# Fitting a Minibinder to the Regulator of Nucleoside Diphosphate Kinase

A proline, its side chain closed into a rigid nonpolar ring, sits in a surface loop of the regulator of nucleoside diphosphate kinase from Burkholderiales. This protein is the target for a ranked series of variants of a 64-residue minibinder.

Target sequence: MATSPSSTRVLTELDHIRISNLLKQPGMAFADELESVIDAAELISSYEVPSQLVTMNSQVRIADGKTGEERTLTLCYPQEADPNTGHVSVLSPVGTSLLGLSEGQLARWATPNGSEASAKILKVVFQPEESGDYLR

Starting binder sequence: SLIEEAEEALEKFLDAIEKHIDFLEEAENDGSISEEDVDFVSDAYSHRIKYYRVQFENALAKLQ

Predicted starting complex, target first:
């Protein structure tokens, strides 16, 4: 599922560079899904980012695919991840599934027990690029 | 320093484990926490643990 070509991810050049550097560290084999996502992604300039695109440090509202339960998450780098504040690491399956999707799309990821979970992206509440913060 | 880097990574690794355990105990005792919330938060802590284990191991390798 996670390797499906059904949706092309779109990443900013800056996010691609930063995530590539993160994944170059020794011992990062557990993040091979994220590596596949960024290797296949279409790259765009940070100045050309559509406002509905989920970029790094974007805050998104999602609805659970089974229950419709809504939650707001911030997609972040691992050092800032905190489940209690809704900061989700891009290394996690949830974070990997959100990166580079847009409003209206369905994110899918595998749970630890082998099941599939999903969530619909309802709204990009905050996007650094929209607010002019290209330095994050 | 390399020692401080290793100490910080170890501290975060142990903190992630402790928080994961605390969450599992809370979820066991709180019927209002949904199954998908348990899976979501547990998965997040599991990946945080993996990340800081890697950071700690890499920091130790630099000391050698």
């Amino acid at each position: 599922m996670a390797t499906s070509p059904s949706s092309t991810r779109v990443l900013t050049e800056l996010d691609h560079i930063r995530i590539s550097n993160l994944l170059k560290q020794p011992g990062m084999a557990f993040a091979d899904e994220l590596e596949s996502v960024i290797d296949a992604a279409e790259l765009i300039s940070s100045y050309e980012v559509p406002s509905q695109l989920v970029t790094m440090n974007s805050q998104v509202r999602i609805a659970d695919g089974k229950t419709g339960e809504e939650r707001t998450l911030t997609l972040c780098y691992p050092q800032e991840a905190d489940p209690n504040t809704g900061h989700v690491s891009v290394l996690s399956p949830v974070g990997t599934s959100l990166l580079g999707l847009s409003e209206g799309q369905l994110a899918r990821w595998a749970t630890p027990n082998g099941s599939e979970a999903s969530a619909k992206i309802l709204k990009v509440v905050f996007q650094p690029e929209e607010s002019g913060d290209y330095l994050r | 320093s390399l020692i401080e880097e290793a100490e910080e990574a170890l501290e975060k690794f142990l903190d992630a484990i402790e928080k994961h355990i605390d969450f599992l105990e809370e979820a066991e005792n709180d019927g209002s926490i949904s199954e998908e919330d348990v899976d979501f938060v547990s998965d997040a802590y599991s990946h945080r643990i993996k990340y800081y284990r890697v950071q700690f191991e890499n920091a130790l390798a630099k000391l050698q």

All structures, and the effects of all mutations, are inferred from computational predictions rather than measured. Each step mutates the template, meaning the best design so far, and is judged against it. All the mutations lie in the binder's second helix.

## Along the second helix

Step 1 makes Tyr45→Leu + Asn58→Tyr in the starting design, which has no reliable placement on the target, so the contacts of the old residues are unknown. Where this pair is introduced, the binder's predicted affinity slips. The variant cannot be placed reliably either, leaving no structural explanation and no way to separate the mutations. The starting design remains the template.

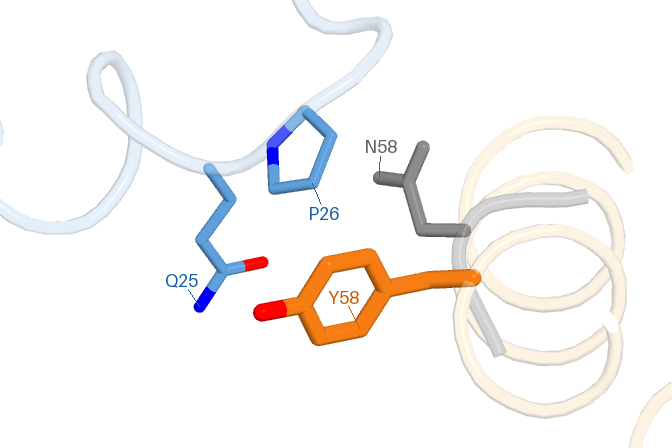
Asn58→Tyr near target Gln25 and Pro26, with the old side chain in gray, the new one in orange and target residues in blue. Dashes in these pictures mark polar contacts in a single prediction; the text goes by what most predictions agree on, which may be fewer bonds.

Step 2 makes Val41→Leu, again with no known contacts for the old residue. With leucine installed, the design is expected to prove a superior binder. The complex now takes a defined arrangement, in which Leu41 rests against target Pro83. Leucine reaches farther than valine and generally suits a helix better, and either property may help. Leu41 enters the template.

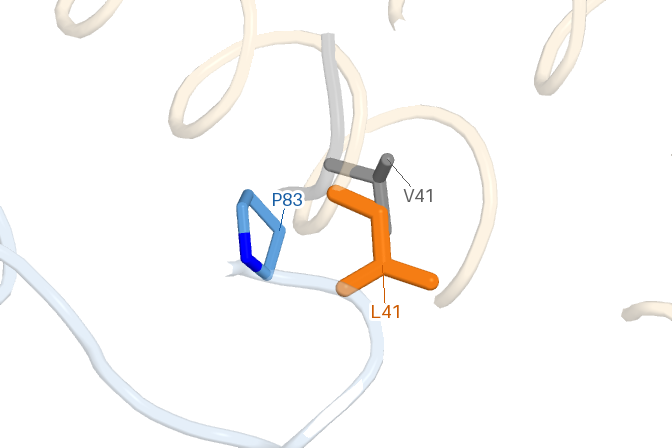
Val41→Leu beside target Pro83.

## The strand surface and the neighboring loops

Step 3, Phe40→Tyr, adds a hydroxyl to a ring that lies against target Arg71, Leu73 and Val94. For this variant, computed affinity relative to the template falls. Its position on the target becomes uncertain. A plausible reason is that the hydroxyl would have to give up water in largely nonpolar surroundings without gaining a partner. Phe40 stays.

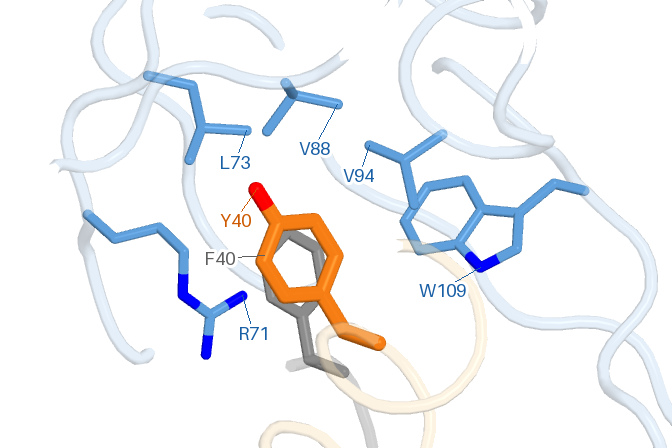
Phe40→Tyr among target Arg71, Leu73, Val88, Val94 and Trp109.

Step 4 makes Tyr51→Trp. The tyrosine touches target Pro78 and Leu91 and forms a hydrogen bond with Gln79. There is reason to expect that this mutation makes binding stronger. Tryptophan loses the hydrogen bond but stays in contact with those residues, and it also reaches target Leu22, Gln25 and Met28. In this template, the broader ring appears to more than repay the lost bond. Trp51 is carried forward.

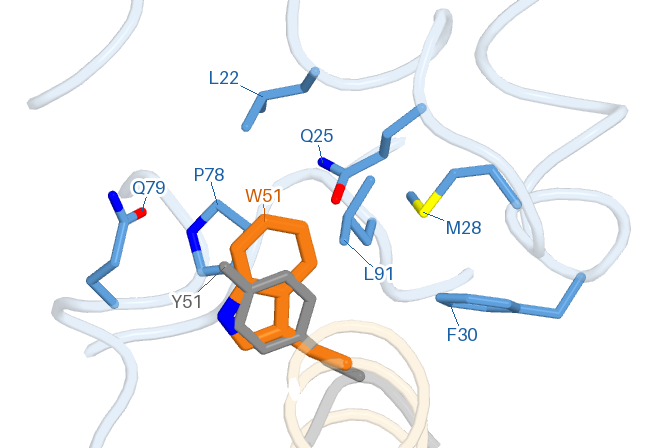
Tyr51→Trp with target Leu22, Gln25, Met28, Pro78, Gln79 and Leu91.

Step 5 combines Ala44→Leu + His47→Tyr. The alanine touches target Pro83, while the histidine lies against target Ser92 and Pro93. Against the template, the pair is predicted to yield a far better binder.

Both positions keep their partners, while Leu44 adds target Val88 and Val94, and Tyr47 adds target Phe30. Nearby, binder Val54 trades target Phe30 for Met28, and binder Trp51 loses touch with target Gln79. The larger side chains probably bury more nonpolar surface, although neither can be credited alone. Both join Leu41 and Trp51 in the template.

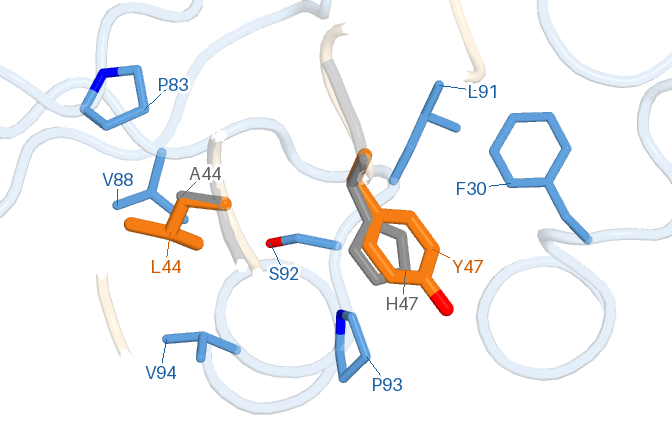
Ala44→Leu + His47→Tyr with target Phe30, Pro83, Val88, Ser92, Pro93 and Val94.

## The nonpolar contacts

Step 6, Leu41→Val, restores the starting residue where leucine meets target Pro83. Where this reversal is made, modelled affinity drops steeply. Valine finds no consistent partner, the binder shifts, and its Val54 parts from target Met28. Together with step 2, this suggests that leucine's reach helps seat the whole helix. The template keeps Leu41.

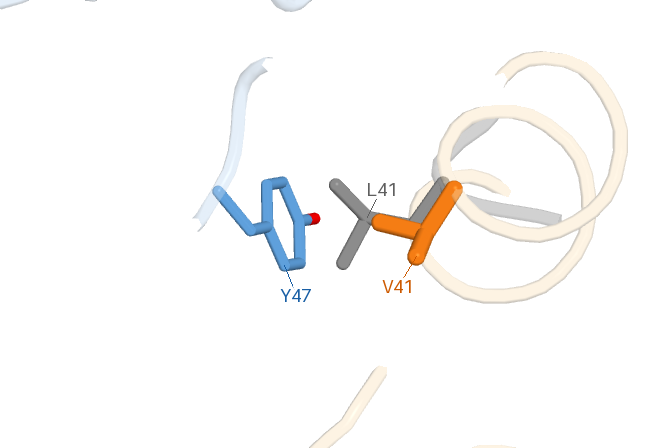
Leu41→Val with the target's own Tyr47, the old binder overlaid on the new pose.

Step 7 makes Trp51→Leu, replacing the ring that spans target Leu22, Gln25, Met28, Pro78 and Leu91. With leucine here, the design is predicted to prove a markedly inferior binder. No dependable complex emerges. Hydrophobicity alone seems insufficient, perhaps because a short branched side chain cannot cover the surface that an aromatic ring does. Trp51 is retained.

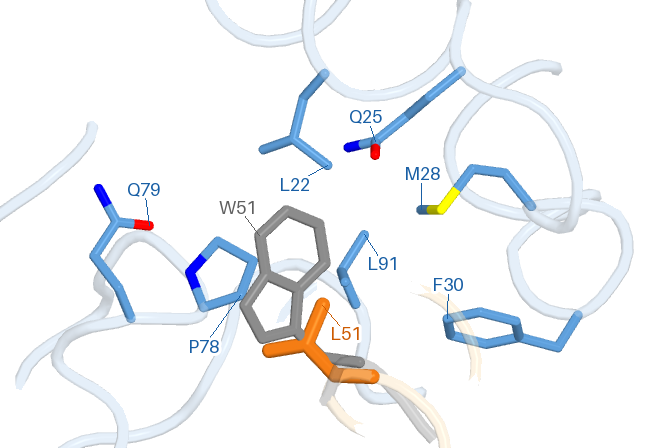
Trp51→Leu overlaid on the template's pose, with target Leu22, Gln25, Met28, Pro78 and Leu91.

Step 8, Phe40→Glu, puts an acid in place of the ring contacting target Arg71, Leu73 and Val94. For this variant, predicted affinity falls far below the template's. The binder moves, and Glu40 only grazes target Pro78. Binder Asp37 loses its salt bridge to target Arg71, and binder Val54 leaves target Met28. Despite the nearby arginine, this position apparently calls for nonpolar packing, as step 3 also suggests. Phe40 stays.

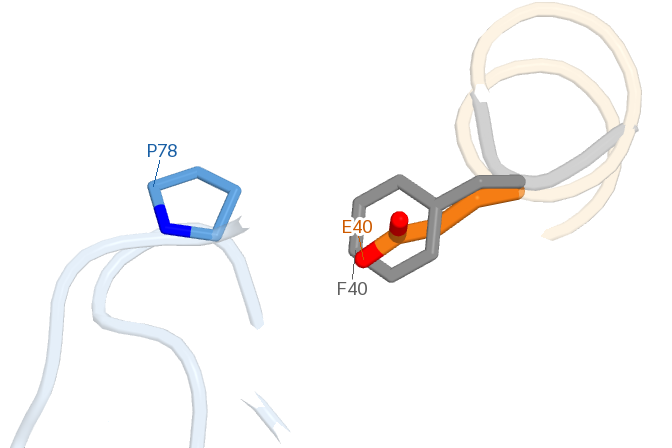
Phe40→Glu near target Pro78, the old binder overlaid on the new pose.

## The two ends of the interface

Step 9 makes Asp37→Glu. The aspartate pairs with target Arg71 while lying close to the like charge of target Glu69. There is reason to expect that the longer acid makes binding neither appreciably stronger nor weaker. Glu37 keeps the salt bridge and is no longer close to Glu69, but binder Leu41 loses contact with target Pro83. These changes may offset one another, and the template is unchanged.

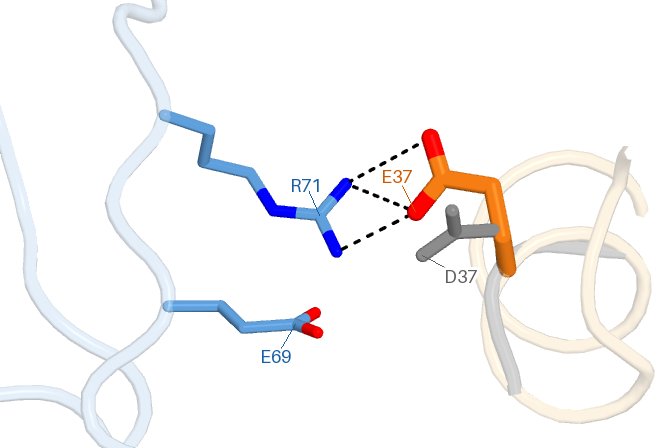
Asp37→Glu beside target Glu69 and Arg71.

Step 10 makes Asn58→Met at the opposite end, where the asparagine touches target Pro26 and forms a hydrogen bond with its backbone. Against the template, the mutation is predicted to leave a poorer binder. Methionine lies against target Gln25 and Pro26, but its side chain cannot donate a hydrogen bond. The added packing probably fails to compensate, and Asn58 is kept.

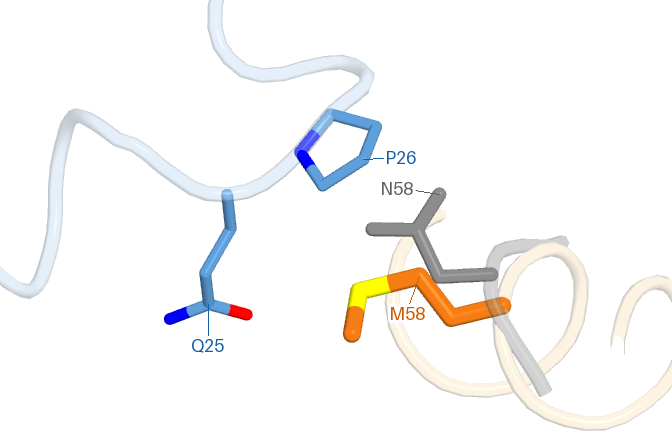
Asn58→Met beside target Gln25 and Pro26.

## From target Arg71 to the Pro83 loop

Step 11, Trp51→Tyr, returns the starting residue to the patch formed by target Leu22, Gln25, Met28, Pro78 and Leu91. Where this mutation is made, computed affinity is essentially preserved. Tyr51 contacts target Pro78, Gln79 and Leu91 and regains the hydrogen bond to Gln79, while binder Val54 picks up target Phe30.

The advantage of tryptophan in step 4 thus seems to depend on context: with Leu44 and Tyr47 in the binder, either ring serves. The template keeps Trp51.

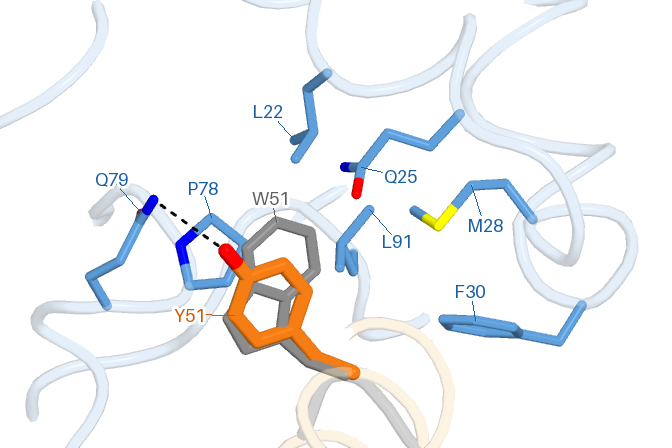
Trp51→Tyr with target Leu22, Met28, Phe30, Pro78, Gln79 and Leu91.

Step 12 makes Tyr45→Arg, where the tyrosine leans on target Pro83. With arginine installed, the design is expected to prove a far inferior binder. It can no longer be positioned with confidence. Aromatic faces often pair well with proline rings, and a flexible, charged side chain is probably a poor substitute. Tyr45 remains.

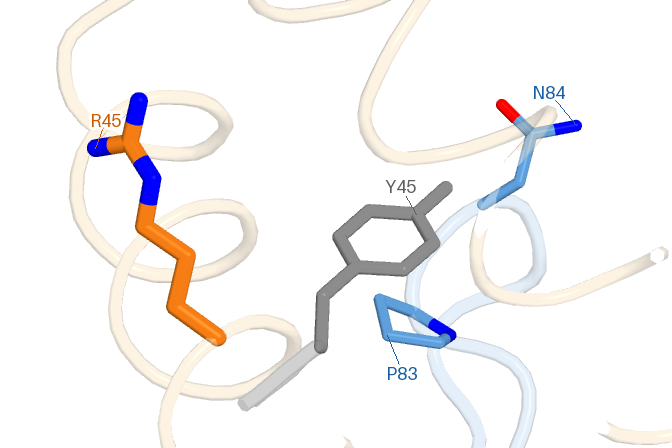
Tyr45→Arg overlaid on the template's pose, near target Pro83 and Asn84.

Step 13, Asp37→Tyr, replaces the acid that pairs with target Arg71 near Glu69. For this variant, modelled affinity relative to the template falls sharply, and no trustworthy arrangement is found. Since glutamate is tolerated here, loss of the negative charge is a likely cause, though the ring's bulk may contribute. Asp37 stays.

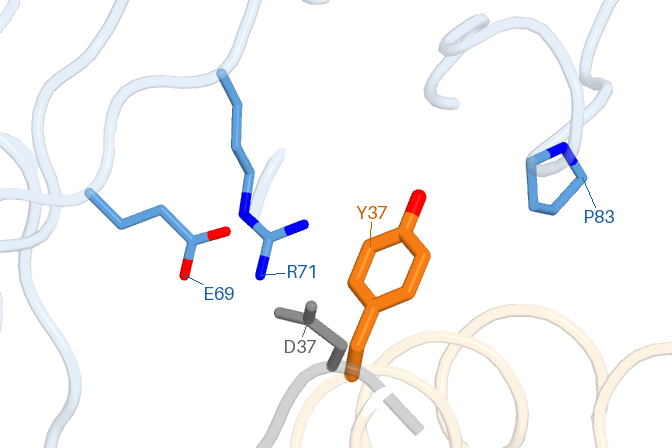
Asp37→Tyr overlaid on the template's pose, with target Glu69, Arg71 and Pro83.

Step 14 makes Tyr52→Lys at a residue that only brushes target Pro78 and Gln79. There is reason to expect that the mutation makes binding much weaker. The variant has no well-defined placement, and such slight contacts do not explain so large an effect. The tyrosine might support the binder's own fold, but that is conjecture. Tyr52 is retained.

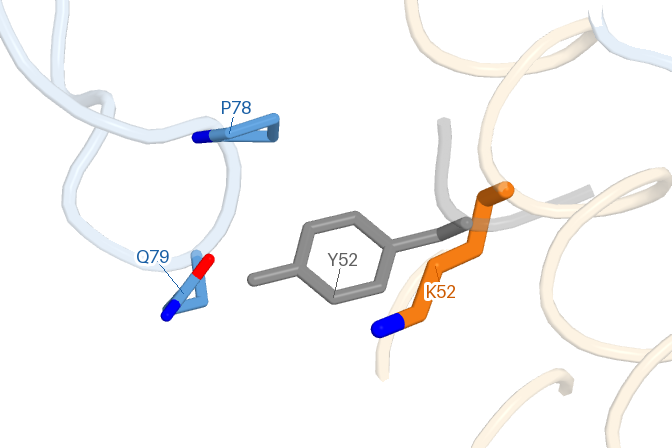
Tyr52→Lys overlaid on the template's pose, near target Pro78 and Gln79.

## The target's Gly27 loop and the flanks of the site

Step 15 makes Val54→His, where the valine nestles against target Gly27 and Met28. Against the template, histidine is predicted to leave a much poorer binder.

His54 nevertheless keeps those contacts, adds target Phe30 and forms hydrogen bonds to the backbone of target Pro26 and Gly27. Further hydrogen bonds link binder Glu36 to target Thr67 and binder Tyr52 to the backbone of target Gln79. However, binder Tyr47, Arg48 and Asn58 lose their packing against target Phe30, Ala81 and Pro26, respectively. The larger, more polar residue may disturb a fit that is worth more than the new bonds. Val54 stays.

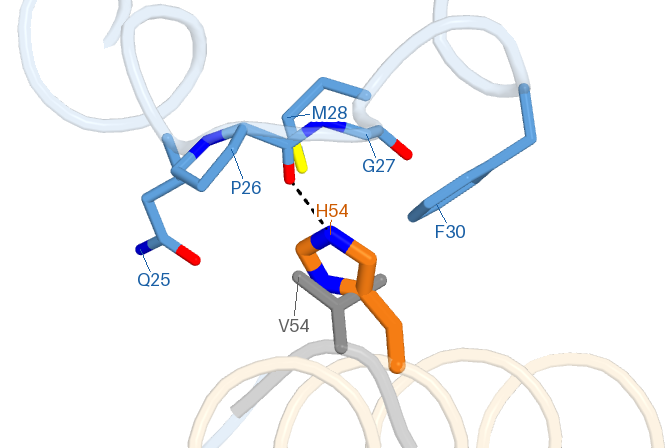
Val54→His with target Gln25, Pro26, Gly27, Met28 and Phe30.

Step 16 combines Asp43→Phe + Gln55→Glu. The aspartate touches target Pro112, and the glutamine forms a hydrogen bond with target Gln25. Where both mutations are made, predicted affinity plunges, and the geometry of the complex becomes uncertain. Phenylalanine might crowd the target, or glutamate might be a poorer partner for Gln25, but the effects cannot be separated. Neither mutation is kept.

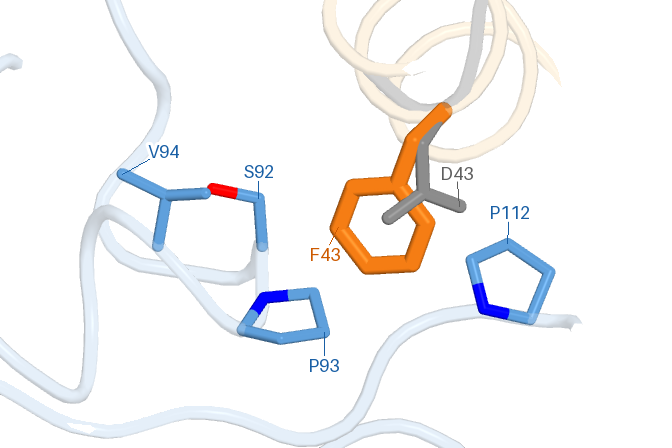
Asp43→Phe overlaid on the template's pose, with target Ser92, Pro93, Val94 and Pro112.

## The patches around target Leu91 and Val94

Step 17 makes Trp51→Thr + Tyr52→Leu. The tryptophan covers target Leu22, Gln25, Met28, Pro78 and Leu91, while the tyrosine skims target Pro78 and Gln79. With both replacements installed, the design is expected to prove a greatly inferior binder. No reliable contacts can be assigned. The result agrees with steps 7 and 14, where each ring is replaced separately, but does not show which mutation costs more. Both rings remain in the template.

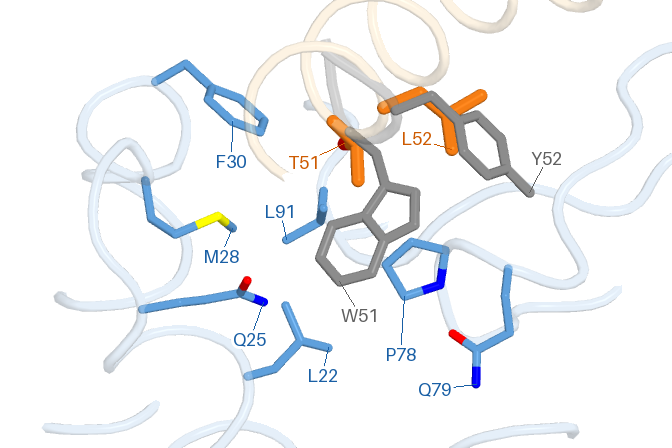
Trp51→Thr + Tyr52→Leu overlaid on the template's pose, with target Leu22, Met28, Pro78, Gln79 and Leu91.

Step 18 makes Phe40→Leu, exchanging the ring against target Arg71, Leu73 and Val94 for an aliphatic side chain. For this variant, computed affinity stays about level with the template's. Leu40 touches Arg71 and Val94 but not Leu73, and binder Tyr47 gains contact with target Leu91. Considered alongside tyrosine and glutamate, leucine suggests that nonpolar character matters more here than aromaticity. The template keeps Phe40.

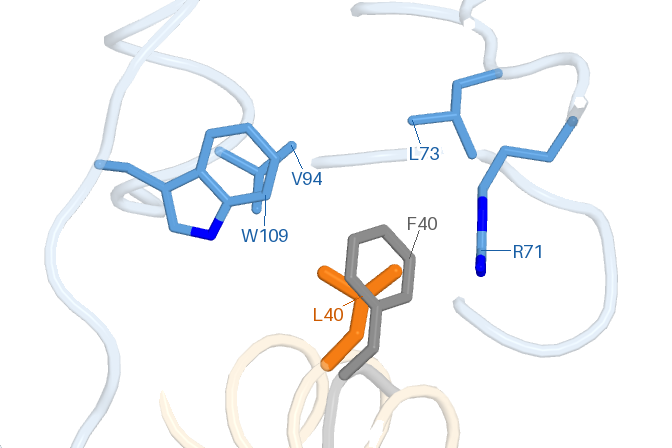
Phe40→Leu among target Arg71, Leu73, Val94 and Trp109.

## The interface as a whole

The best design overall is the template formed in step 5, carrying Val41→Leu + Ala44→Leu + His47→Tyr + Tyr51→Trp. It is predicted to bind far better than the starting design, and its interface is modelled with confidence.

Final binder sequence: SLIEEAEEALEKFLDAIEKHIDFLEEAENDGSISEEDVDFLSDLYSYRIKWYRVQFENALAKLQ

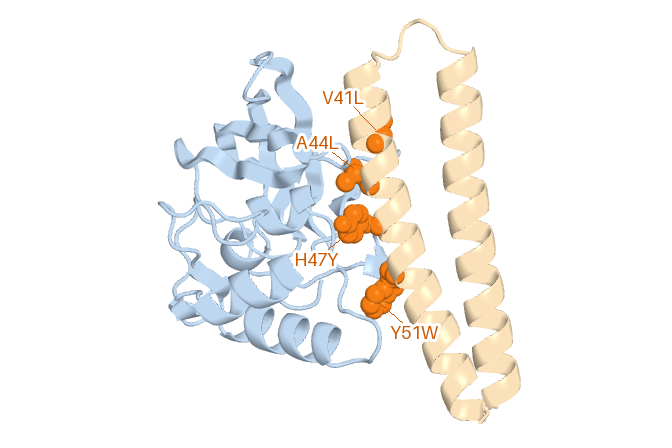
The whole final complex, with the target in pale blue, the binder in pale orange and the side chains that differ from the start as orange spheres.

The predictions favor a helix with a largely nonpolar face. Binder Leu41, Leu44 and Tyr45 gather around target Pro83, joined by Arg48, which also forms a hydrogen bond with the backbone of target Ala81. Binder Leu44 and Tyr47, favored as a pair, extend the packing to target Val88, Val94 and Phe30. Position 40 suits a fully nonpolar side chain, either phenylalanine or leucine. Position 51 suits an aromatic one, either tryptophan or tyrosine in the final context, and a compact valine suits position 54.

Polar contacts are favored at the ends: an acid at binder position 37 for target Arg71, and asparagine at 58 for the backbone of target Pro26. Binder Gln55 also bonds to target Gln25, though it is never tested alone.

The predictions argue against shortening binder Leu41, adding polarity at 40, replacing the acid at 37 with tyrosine, or placing leucine at 51, histidine at 54 or methionine at 58. They also favor tyrosine over the basic residues tried at 45 and 52, even though Tyr52 scarcely meets the target.